Side-chain swaps in a minibinder against a Nitrososphaerota response regulator

The target is a response regulator from Nitrososphaerota, or possibly one domain of it: MPTVLSWYNLDVVATSKKIVSIVDCEIDITELFHYAISTSIQGVSVITFNDPVIALEHFKDNNKNYALVISDLRMPKLNGLELLKKIKQINPSVRTILISAYEIDDDPLFQNYMKQGIINLFVKKPIGLPELCQEVSNQVQDYQSA

The starting design is a minibinder of 65 residues: MSTAEFSEQLLDKLMSAIEASKPPARRRLLERIIRALIEYLRRNGMDELAEELKREFEEVVRRVR

Predicted structure:
Amino acid sequence: MPTVLSWYNLDVVATSKKIVSIVDCEIDITELFHYAISTSIQGVSVITFNDPVIALEHFKDNNKNYALVISDLRMPKLNGLELLKKIKQINPSVRTILISAYEIDDDPLFQNYMKQGIINLFVKKPIGLPELCQEVSNQVQDYQSA
Amino acid sequence: MSTAEFSEQLLDKLMSAIEASKPPARRRLLERIIRALIEYLRRNGMDELAEELKREFEEVVRRVR
Repeated sequence: MPTVLSWYNLDVVATSKKIVSIVDCEIDITELFHYAISTSIQGVSVITFNDPVIALEHFKDNNKNYALVISDLRMPKLNGLELLKKIKQINPSVRTILISAYEIDDDPLFQNYMKQGIINLFVKKPIGLPELCQEVSNQVQDYQSA
Repeated sequence: MSTAEFSEQLLDKLMSAIEASKPPARRRLLERIIRALIEYLRRNGMDELAEELKREFEEVVRRVR
């Protein structure tokens, strides 16, 4: 089976697999991350969104099946800080990664979300794909151990 | 594993998937992912690796056509 995962087989496999979602308005990024994570990490269902509002609606409907949400920071309609806050309000057990090319270390809202555990891991771009896949694996394992 | 080693392995998997794919739409999707990998490497400051992978990709596309 090609490594591009589509919806067509999720019903058969998803009964034991938790969702890892990738939210980024750049289609090329979400397709690349989907392929890299799906081929490097076993035992998860990877789902991508280019619209953060749609990502949130899917999460609301499926939150107990999620292990991890990976979000870019700057997106129209709903930025990554807002998205991950809403994710954690619905299900505090889900792991969260915020990825950004921008310096936000001094942002008080970001600092508070790190302290509160709303953001479990912050990753500054550029990030290498093997490092990203390792951090995704670590967060999924942390979820399963909780 | 280094970014270079990971990127070469990922390209090899994508190229093998292209060669095995029958529907043209699936081949176009996989080619788009390869181009996304190449551009991602450029954004990460790895221009020489990106150009090397681009040349490898172009050789396979020539053979598969």

The site centers on a helical stretch of the target from Asp28 to Ser40, together with the nearby segment from Pro126 to Cys133. Much of it is nonpolar or aromatic, but it also includes the acidic Glu26, Asp28 and Glu31. All structures and binding effects described here are computed predictions, not measurements.

In the starting design, the binder's first helix lays Phe6, Leu10 and Leu14 against the site. Its second helix adds Ile33, Ala36, Leu37, Tyr40 and Asn44, along with salt bridges from Arg32 and Arg43. Each mutant is made from the best design so far, called the incumbent, and compared with it. Every swap is in the binder.

Q: What does Arg65→Asn do at the binder's C-terminus?

A: It is predicted to diminish binding sharply, so the starting design stays. Neither the arginine nor the asparagine makes a lasting contact with the target from this loop position. The swap removes a positive charge, but the contacts do not explain the loss.

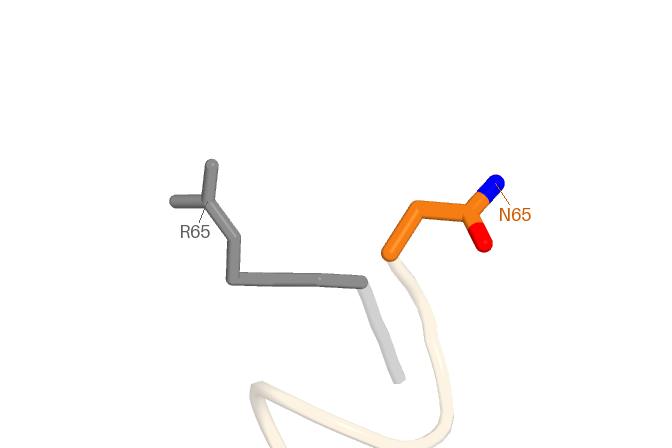
Arg65→Asn has the old side chain in gray and the new in orange, with no target residue (blue in the close-ups) near enough to draw. The close-ups each come from a single predicted structure, whose polar contacts are dashed; the text counts only contacts that most of the models share.

Q: How does Leu30→Glu, in the second helix, compare with the incumbent?

A: It scores far below and is discarded. The leucine only grazes target Tyr35, yet with glutamate the binder cannot be placed reliably on the target. A charged group may be hard to accommodate in a spot that suits a nonpolar side chain, even one with little direct contact.

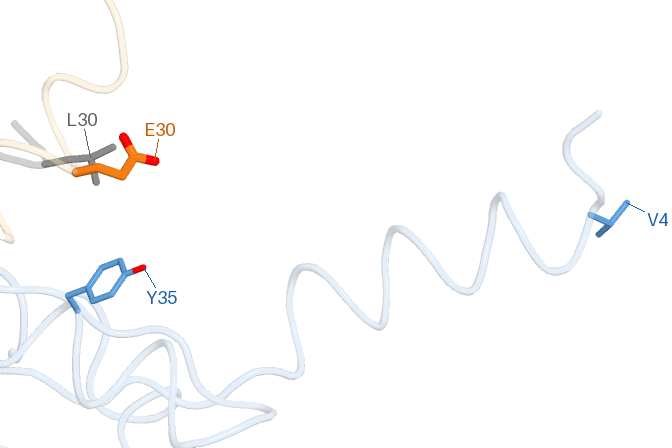
Leu30→Glu is shown with target Val4 and Tyr35.

Q: What happens when Phe6→Leu and Lys13→Ile are made together in the first helix?

A: The pair underperforms badly in silico and is dropped. In the incumbent, Phe6 rests against target Ala36, Leu129, Pro130 and Cys133, while Lys13 just brushes target Tyr35 and Thr39. The mutant has no dependable bound model. Loss of the aromatic ring is a plausible cause, though this mutant cannot separate the two swaps.

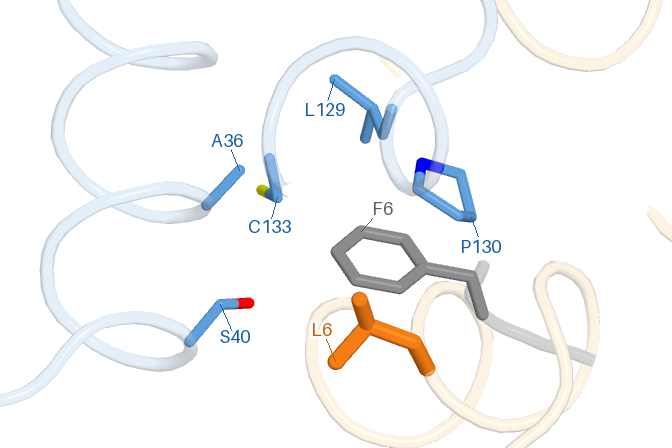
Phe6→Leu is shown among target Ala36, Ser40, Leu129, Pro130 and Cys133.

Q: What is the effect of Thr3→Val in the first helix with Arg26→Glu in the second?

A: The predicted effect is strongly negative, and the incumbent stands. Binder Thr3 lightly touches target Gly128, Pro130 and Glu131, and binder Arg26 has no regular partner on the target. One swap removes a hydroxyl and the other reverses a charge. Together they leave the binding arrangement uncertain, and neither can be blamed individually.

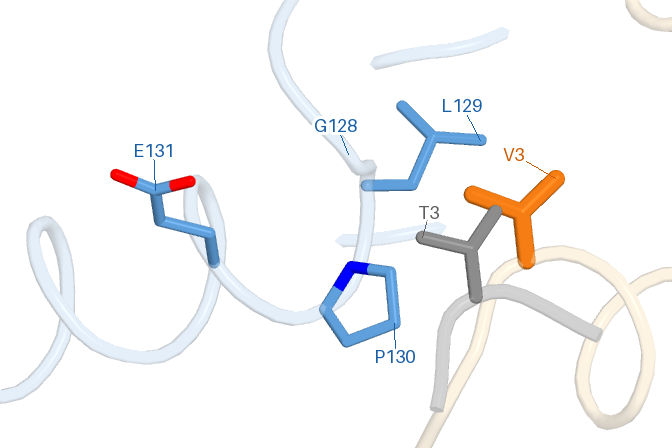
Thr3→Val appears beside target Gly128, Leu129, Pro130 and Glu131.

Q: How does Ser2→Met fare, just ahead of the first helix?

A: It is far inferior by the score and is not kept. The serine has only a glancing contact with target Pro130, and the methionine mutant finds no convincing position on the target. Serine often caps the start of a helix, so the swap might unsettle the binder's own structure, but that is an inference.

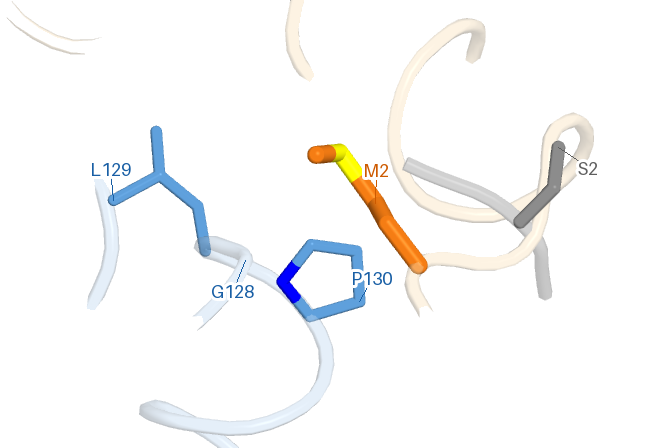
Ser2→Met is drawn with target Gly128, Leu129 and Pro130.

Q: What follows from Pro23→Asp, in the loop between the first two helices?

A: It is predicted to boost binding, and this mutant becomes the incumbent. Neither residue is in sustained contact with the target, so the contacts offer no explanation. Altered loop flexibility or the added negative charge could contribute. Asp23 is carried forward.

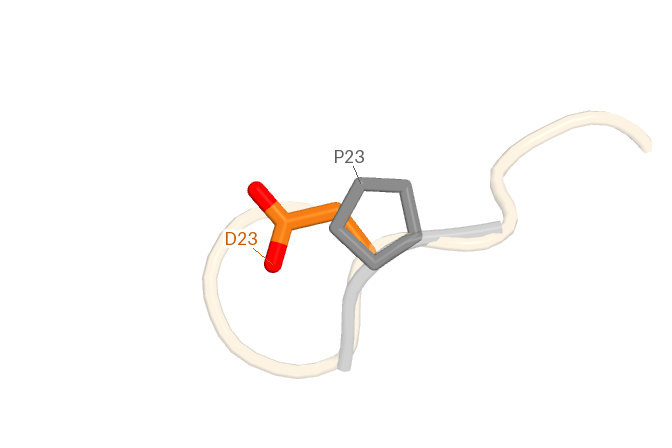
Pro23→Asp is shown with no target residue close enough to appear.

Q: What does Phe6→Leu do as a single swap?

A: It scores far below the new incumbent, so Phe6 stays. The phenyl ring spans both parts of the site, from target Ala36 to target Leu129, Pro130 and Cys133, and with leucine no reliable complex emerges. Since leucine is also hydrophobic, the position probably depends on the ring's size or flat shape. This swap needs no help from Lys13→Ile to do harm.

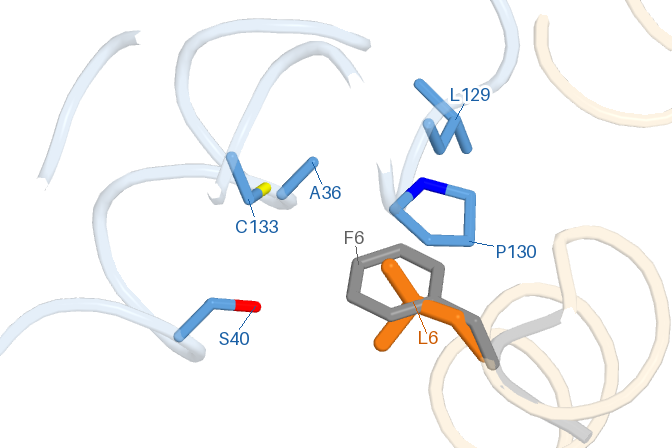
Phe6→Leu is seen against target Ala36, Ser40, Leu129, Pro130 and Cys133.

Q: How do Ala17→Arg in the first helix and Leu37→Phe in the second perform together?

A: They underperform by a wide margin in silico, and neither is retained. Ala17 scarcely reaches target Tyr35, while Leu37 sits against target Leu32. The mutant's placement is too uncertain to assign contacts. Both swaps add bulk, so crowding at either position could be responsible.

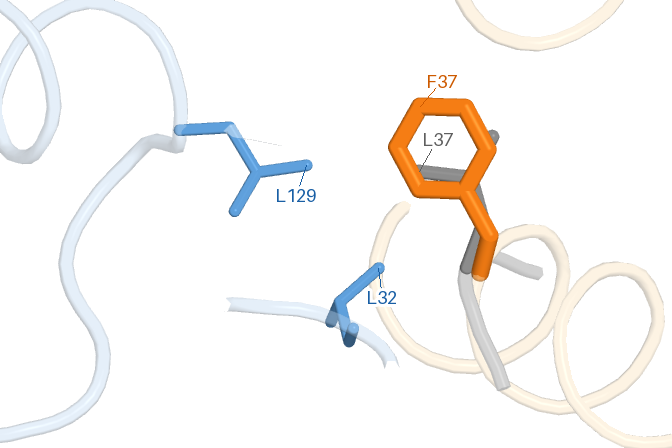
Leu37→Phe is shown with target Leu32 and Leu129.

Q: What comes of two charge reversals, Arg26→Glu in the second helix and Glu52→Lys in the third?

A: The mutant outperforms the incumbent in silico and replaces it, so both swaps join Asp23. Unlike the arginine, binder Glu26 settles against target Thr3. Binder position 52 has no lasting target contact before or after, and binder Tyr40 loses its packing against target Ile127.

The new contact may help, but neither swap is tested alone. Arg26→Glu is also part of the poorly scoring mutant with Thr3→Val, which shows how little a double mutant says about one of its members.

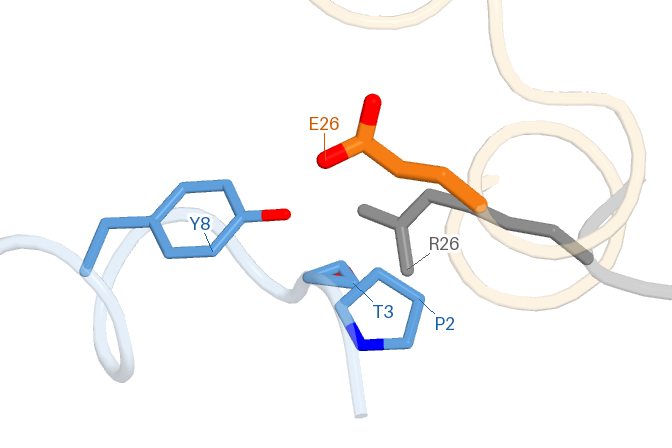
Binder Arg26→Glu is drawn near target Pro2, Thr3 and Tyr8.

Q: Where does Leu10→Tyr, in the first helix, rank?

A: It scores far below the incumbent and is rejected. Leu10 lies against target Tyr35 and Ala36, whereas the tyrosine mutant yields no trustworthy bound structure. The longer, rigid side chain may not fit between the helices, or its hydroxyl may be buried without a partner.

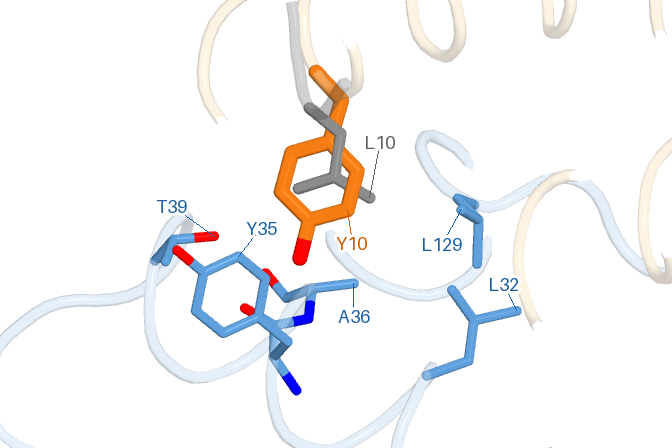
Leu10→Tyr is shown among target Leu32, Tyr35, Ala36, Thr39 and Leu129.

Q: What does Arg43→Asn do, late in the second helix?

A: It is predicted to diminish binding greatly, so the arginine stays. Arg43 forms a salt bridge with target Glu26, and the asparagine makes no persistent target contact. Being short and neutral, it probably lacks both the reach and the charge to engage that carboxylate.

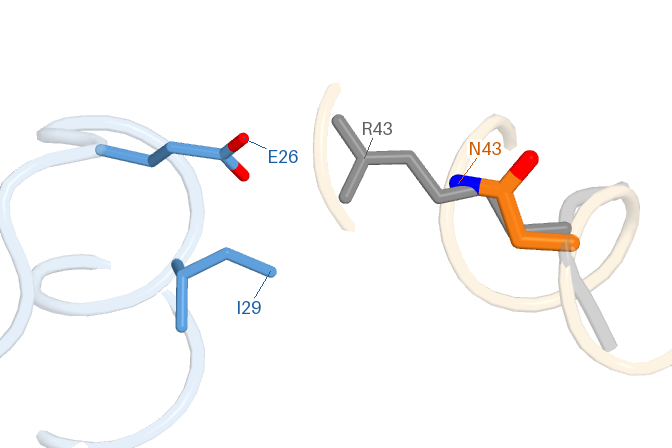
Arg43→Asn appears with target Glu26 and Ile29.

Q: How does the design respond to Leu29→Lys in the second helix?

A: The predicted effect is about neutral, and the incumbent keeps its place. Leu29 only skims target Val4 and Glu31, and the lysine holds no regular contact. There appears to be little to lose here, and a flexible lysine may simply turn toward solvent.

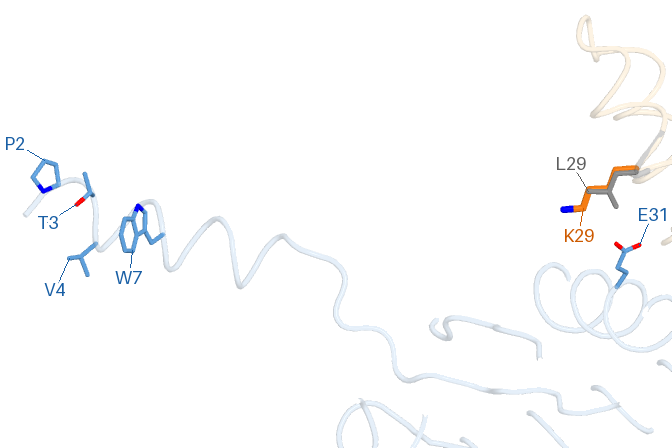
Leu29→Lys is shown with target Pro2, Thr3, Val4, Trp7 and Glu31.

Q: What happens with Leu37→Val and Tyr40→Ala, about a turn apart on the second helix?

A: The mutant is far inferior by the score and is set aside. Leu37 meets target Leu32, while Tyr40 nestles among target Ile29, Leu32, Phe33 and Leu129 and hydrogen-bonds to the backbone of target Ile127. With both shortened, the model cannot dock the binder with any certainty. The swaps probably hollow out the interface, though their separate shares are unknown.

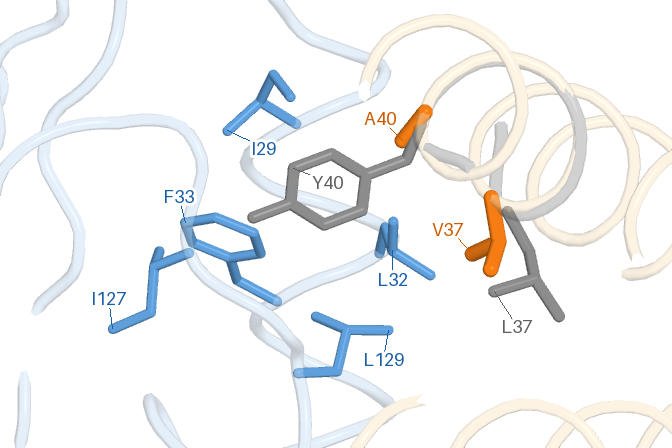
Tyr40→Ala and Leu37→Val are laid onto the incumbent's pose, beside target Ile29, Leu32, Phe33, Ile127 and Leu129.

Q: How does Leu29→Phe fare in the second helix?

A: Its predicted effect is strongly negative, and Leu29 remains. Where leucine brushes target Val4 and Glu31, phenylalanine brushes only the latter. Elsewhere, binder Leu10 loses its packing with target Ala36, and binder Ile33 with target Leu32. Given that lysine is tolerated, the trouble may be a rigid ring that nudges the binder out of position.

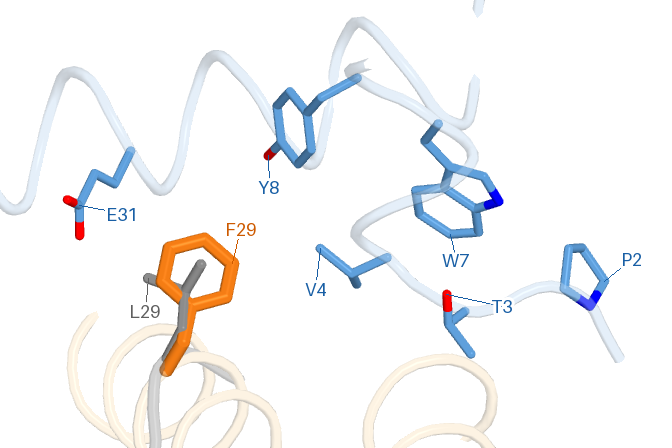
Leu29→Phe is drawn with nearby target residues, including Val4, Trp7, Tyr8 and Glu31.

Q: What does Leu37→Phe do by itself?

A: It underperforms heavily in silico and is discarded. Leucine's contact with target Leu32 gives way to a complex that cannot be modelled with confidence. The swap is therefore damaging without Ala17→Arg, which suggests that this space is too tight for an aromatic ring.

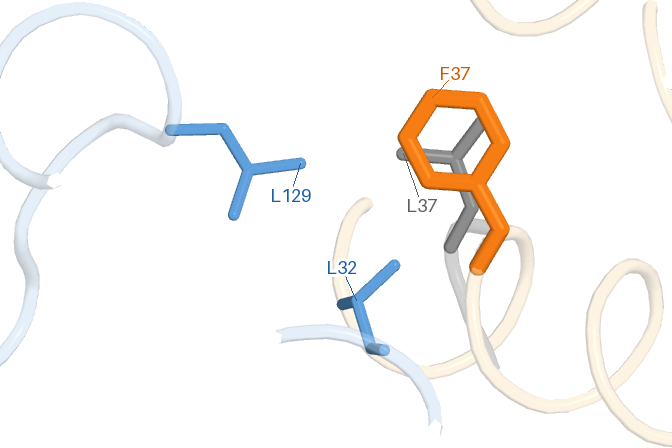
Leu37→Phe is seen next to target Leu32 and Leu129.

Q: What is the result of Leu14→Phe in the first helix?

A: It is predicted to diminish binding steeply, and the incumbent is unchanged. Leu14 leans on target Tyr35, but the mutant has no well-defined binding mode. Aromatic rings can stack when distance and angle allow, and the geometry here may not allow it.

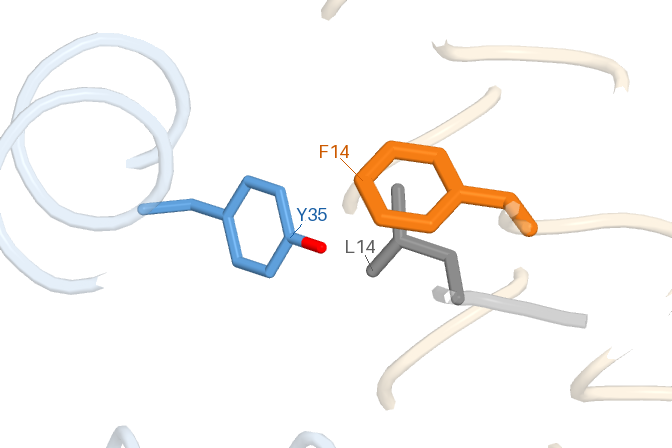
Leu14→Phe is shown beside target Tyr35.

Q: And what about Leu14→Val, a smaller side chain at the same position?

A: This also scores far below the incumbent, so Leu14 is kept. Valine still contacts target Tyr35, but binder Ile33 loses its packing against target Leu32. Valine is shorter and less favorable in a helix, and either property could disturb the fit. With larger and smaller replacements both faring poorly, leucine's particular shape seems to matter.

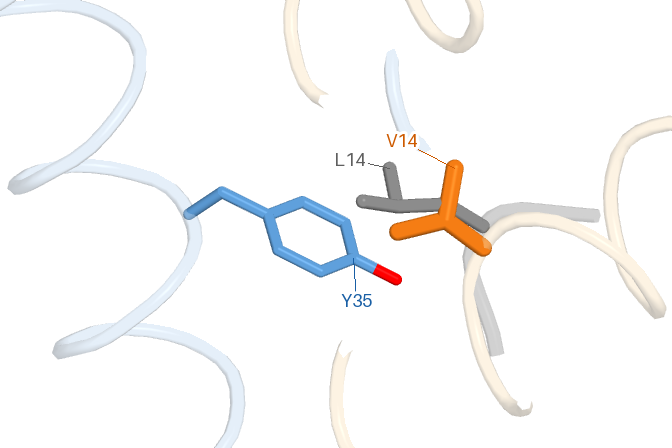
Leu14→Val is shown beside target Tyr35.

Q: How does Asn44→Leu, late in the second helix, compare?

A: It is superior by the score and becomes the incumbent. The asparagine touches target Pro126 and hydrogen-bonds to the backbone of target Ile127. Leucine gives up that bond but lies along target Pro126, Ile127 and Gly128, and binder Tyr40 regains its packing against target Ile127. Broader nonpolar contact with this loop appears to outweigh the lost hydrogen bond.

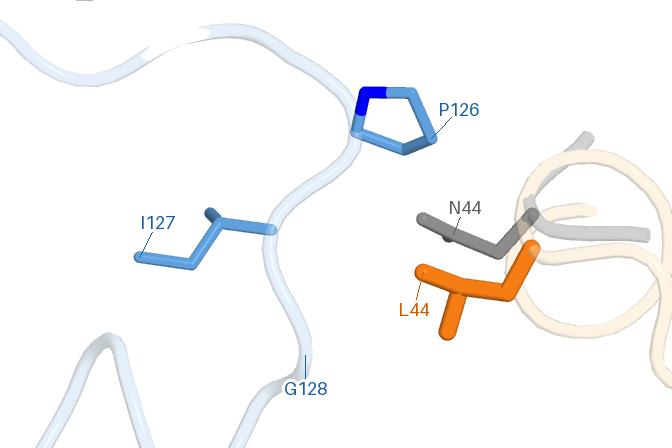
Asn44→Leu is drawn with target Pro126, Ile127 and Gly128.

The best design overall carries Pro23→Asp, Arg26→Glu, Asn44→Leu and Glu52→Lys. It scores far above the start, and its interface is predicted with confidence.

Its sequence is: MSTAEFSEQLLDKLMSAIEASKDPAERRLLERIIRALIEYLRRLGMDELAEKLKREFEEVVRRVR

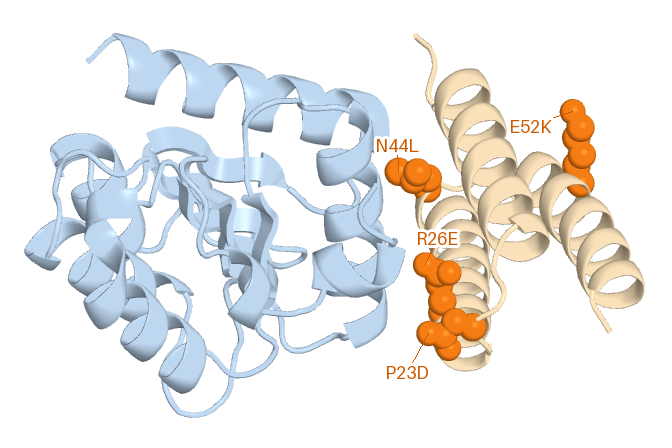
The whole final complex shows the target in pale blue and the binder in pale orange, with side chains that differ from the start as orange spheres.

Against this target, the predictions favor a closely fitted hydrophobic face built from two helices. On the first, they favor phenylalanine at binder position 6, reaching target Ala36, Leu129, Pro130 and Cys133, and leucines at 10 and 14 against target Tyr35. On the second, binder Ile33 and Leu37 cover target Leu32, and binder Tyr40 combines aromatic packing with a hydrogen bond to the backbone of target Ile127. The case for Ile33 and Tyr40 rests mainly on their contacts, since neither is changed alone. At binder position 44, leucine is preferred to asparagine against the target's Pro126 to Gly128 loop.

Around that face, the predictions favor keeping binder Arg43 paired with target Glu26, and the best design also retains the untested salt bridge from binder Arg32 to target Glu31. Its own Glu26 meets target Thr3 and Leu5 and hydrogen-bonds to the backbone of target Val4, although the predicted gain is seen only together with Lys52. Aspartate is favored at binder position 23 for reasons the contacts do not reveal.

The swaps to avoid, by these predictions, are the tested aromatic replacements at binder positions 10, 14, 29 and 37, smaller side chains at 6 and 14, and glutamate at 30. Binder Ser2 and Arg65 are also best left in place, because little or no contact with the target does not make a residue safe to change.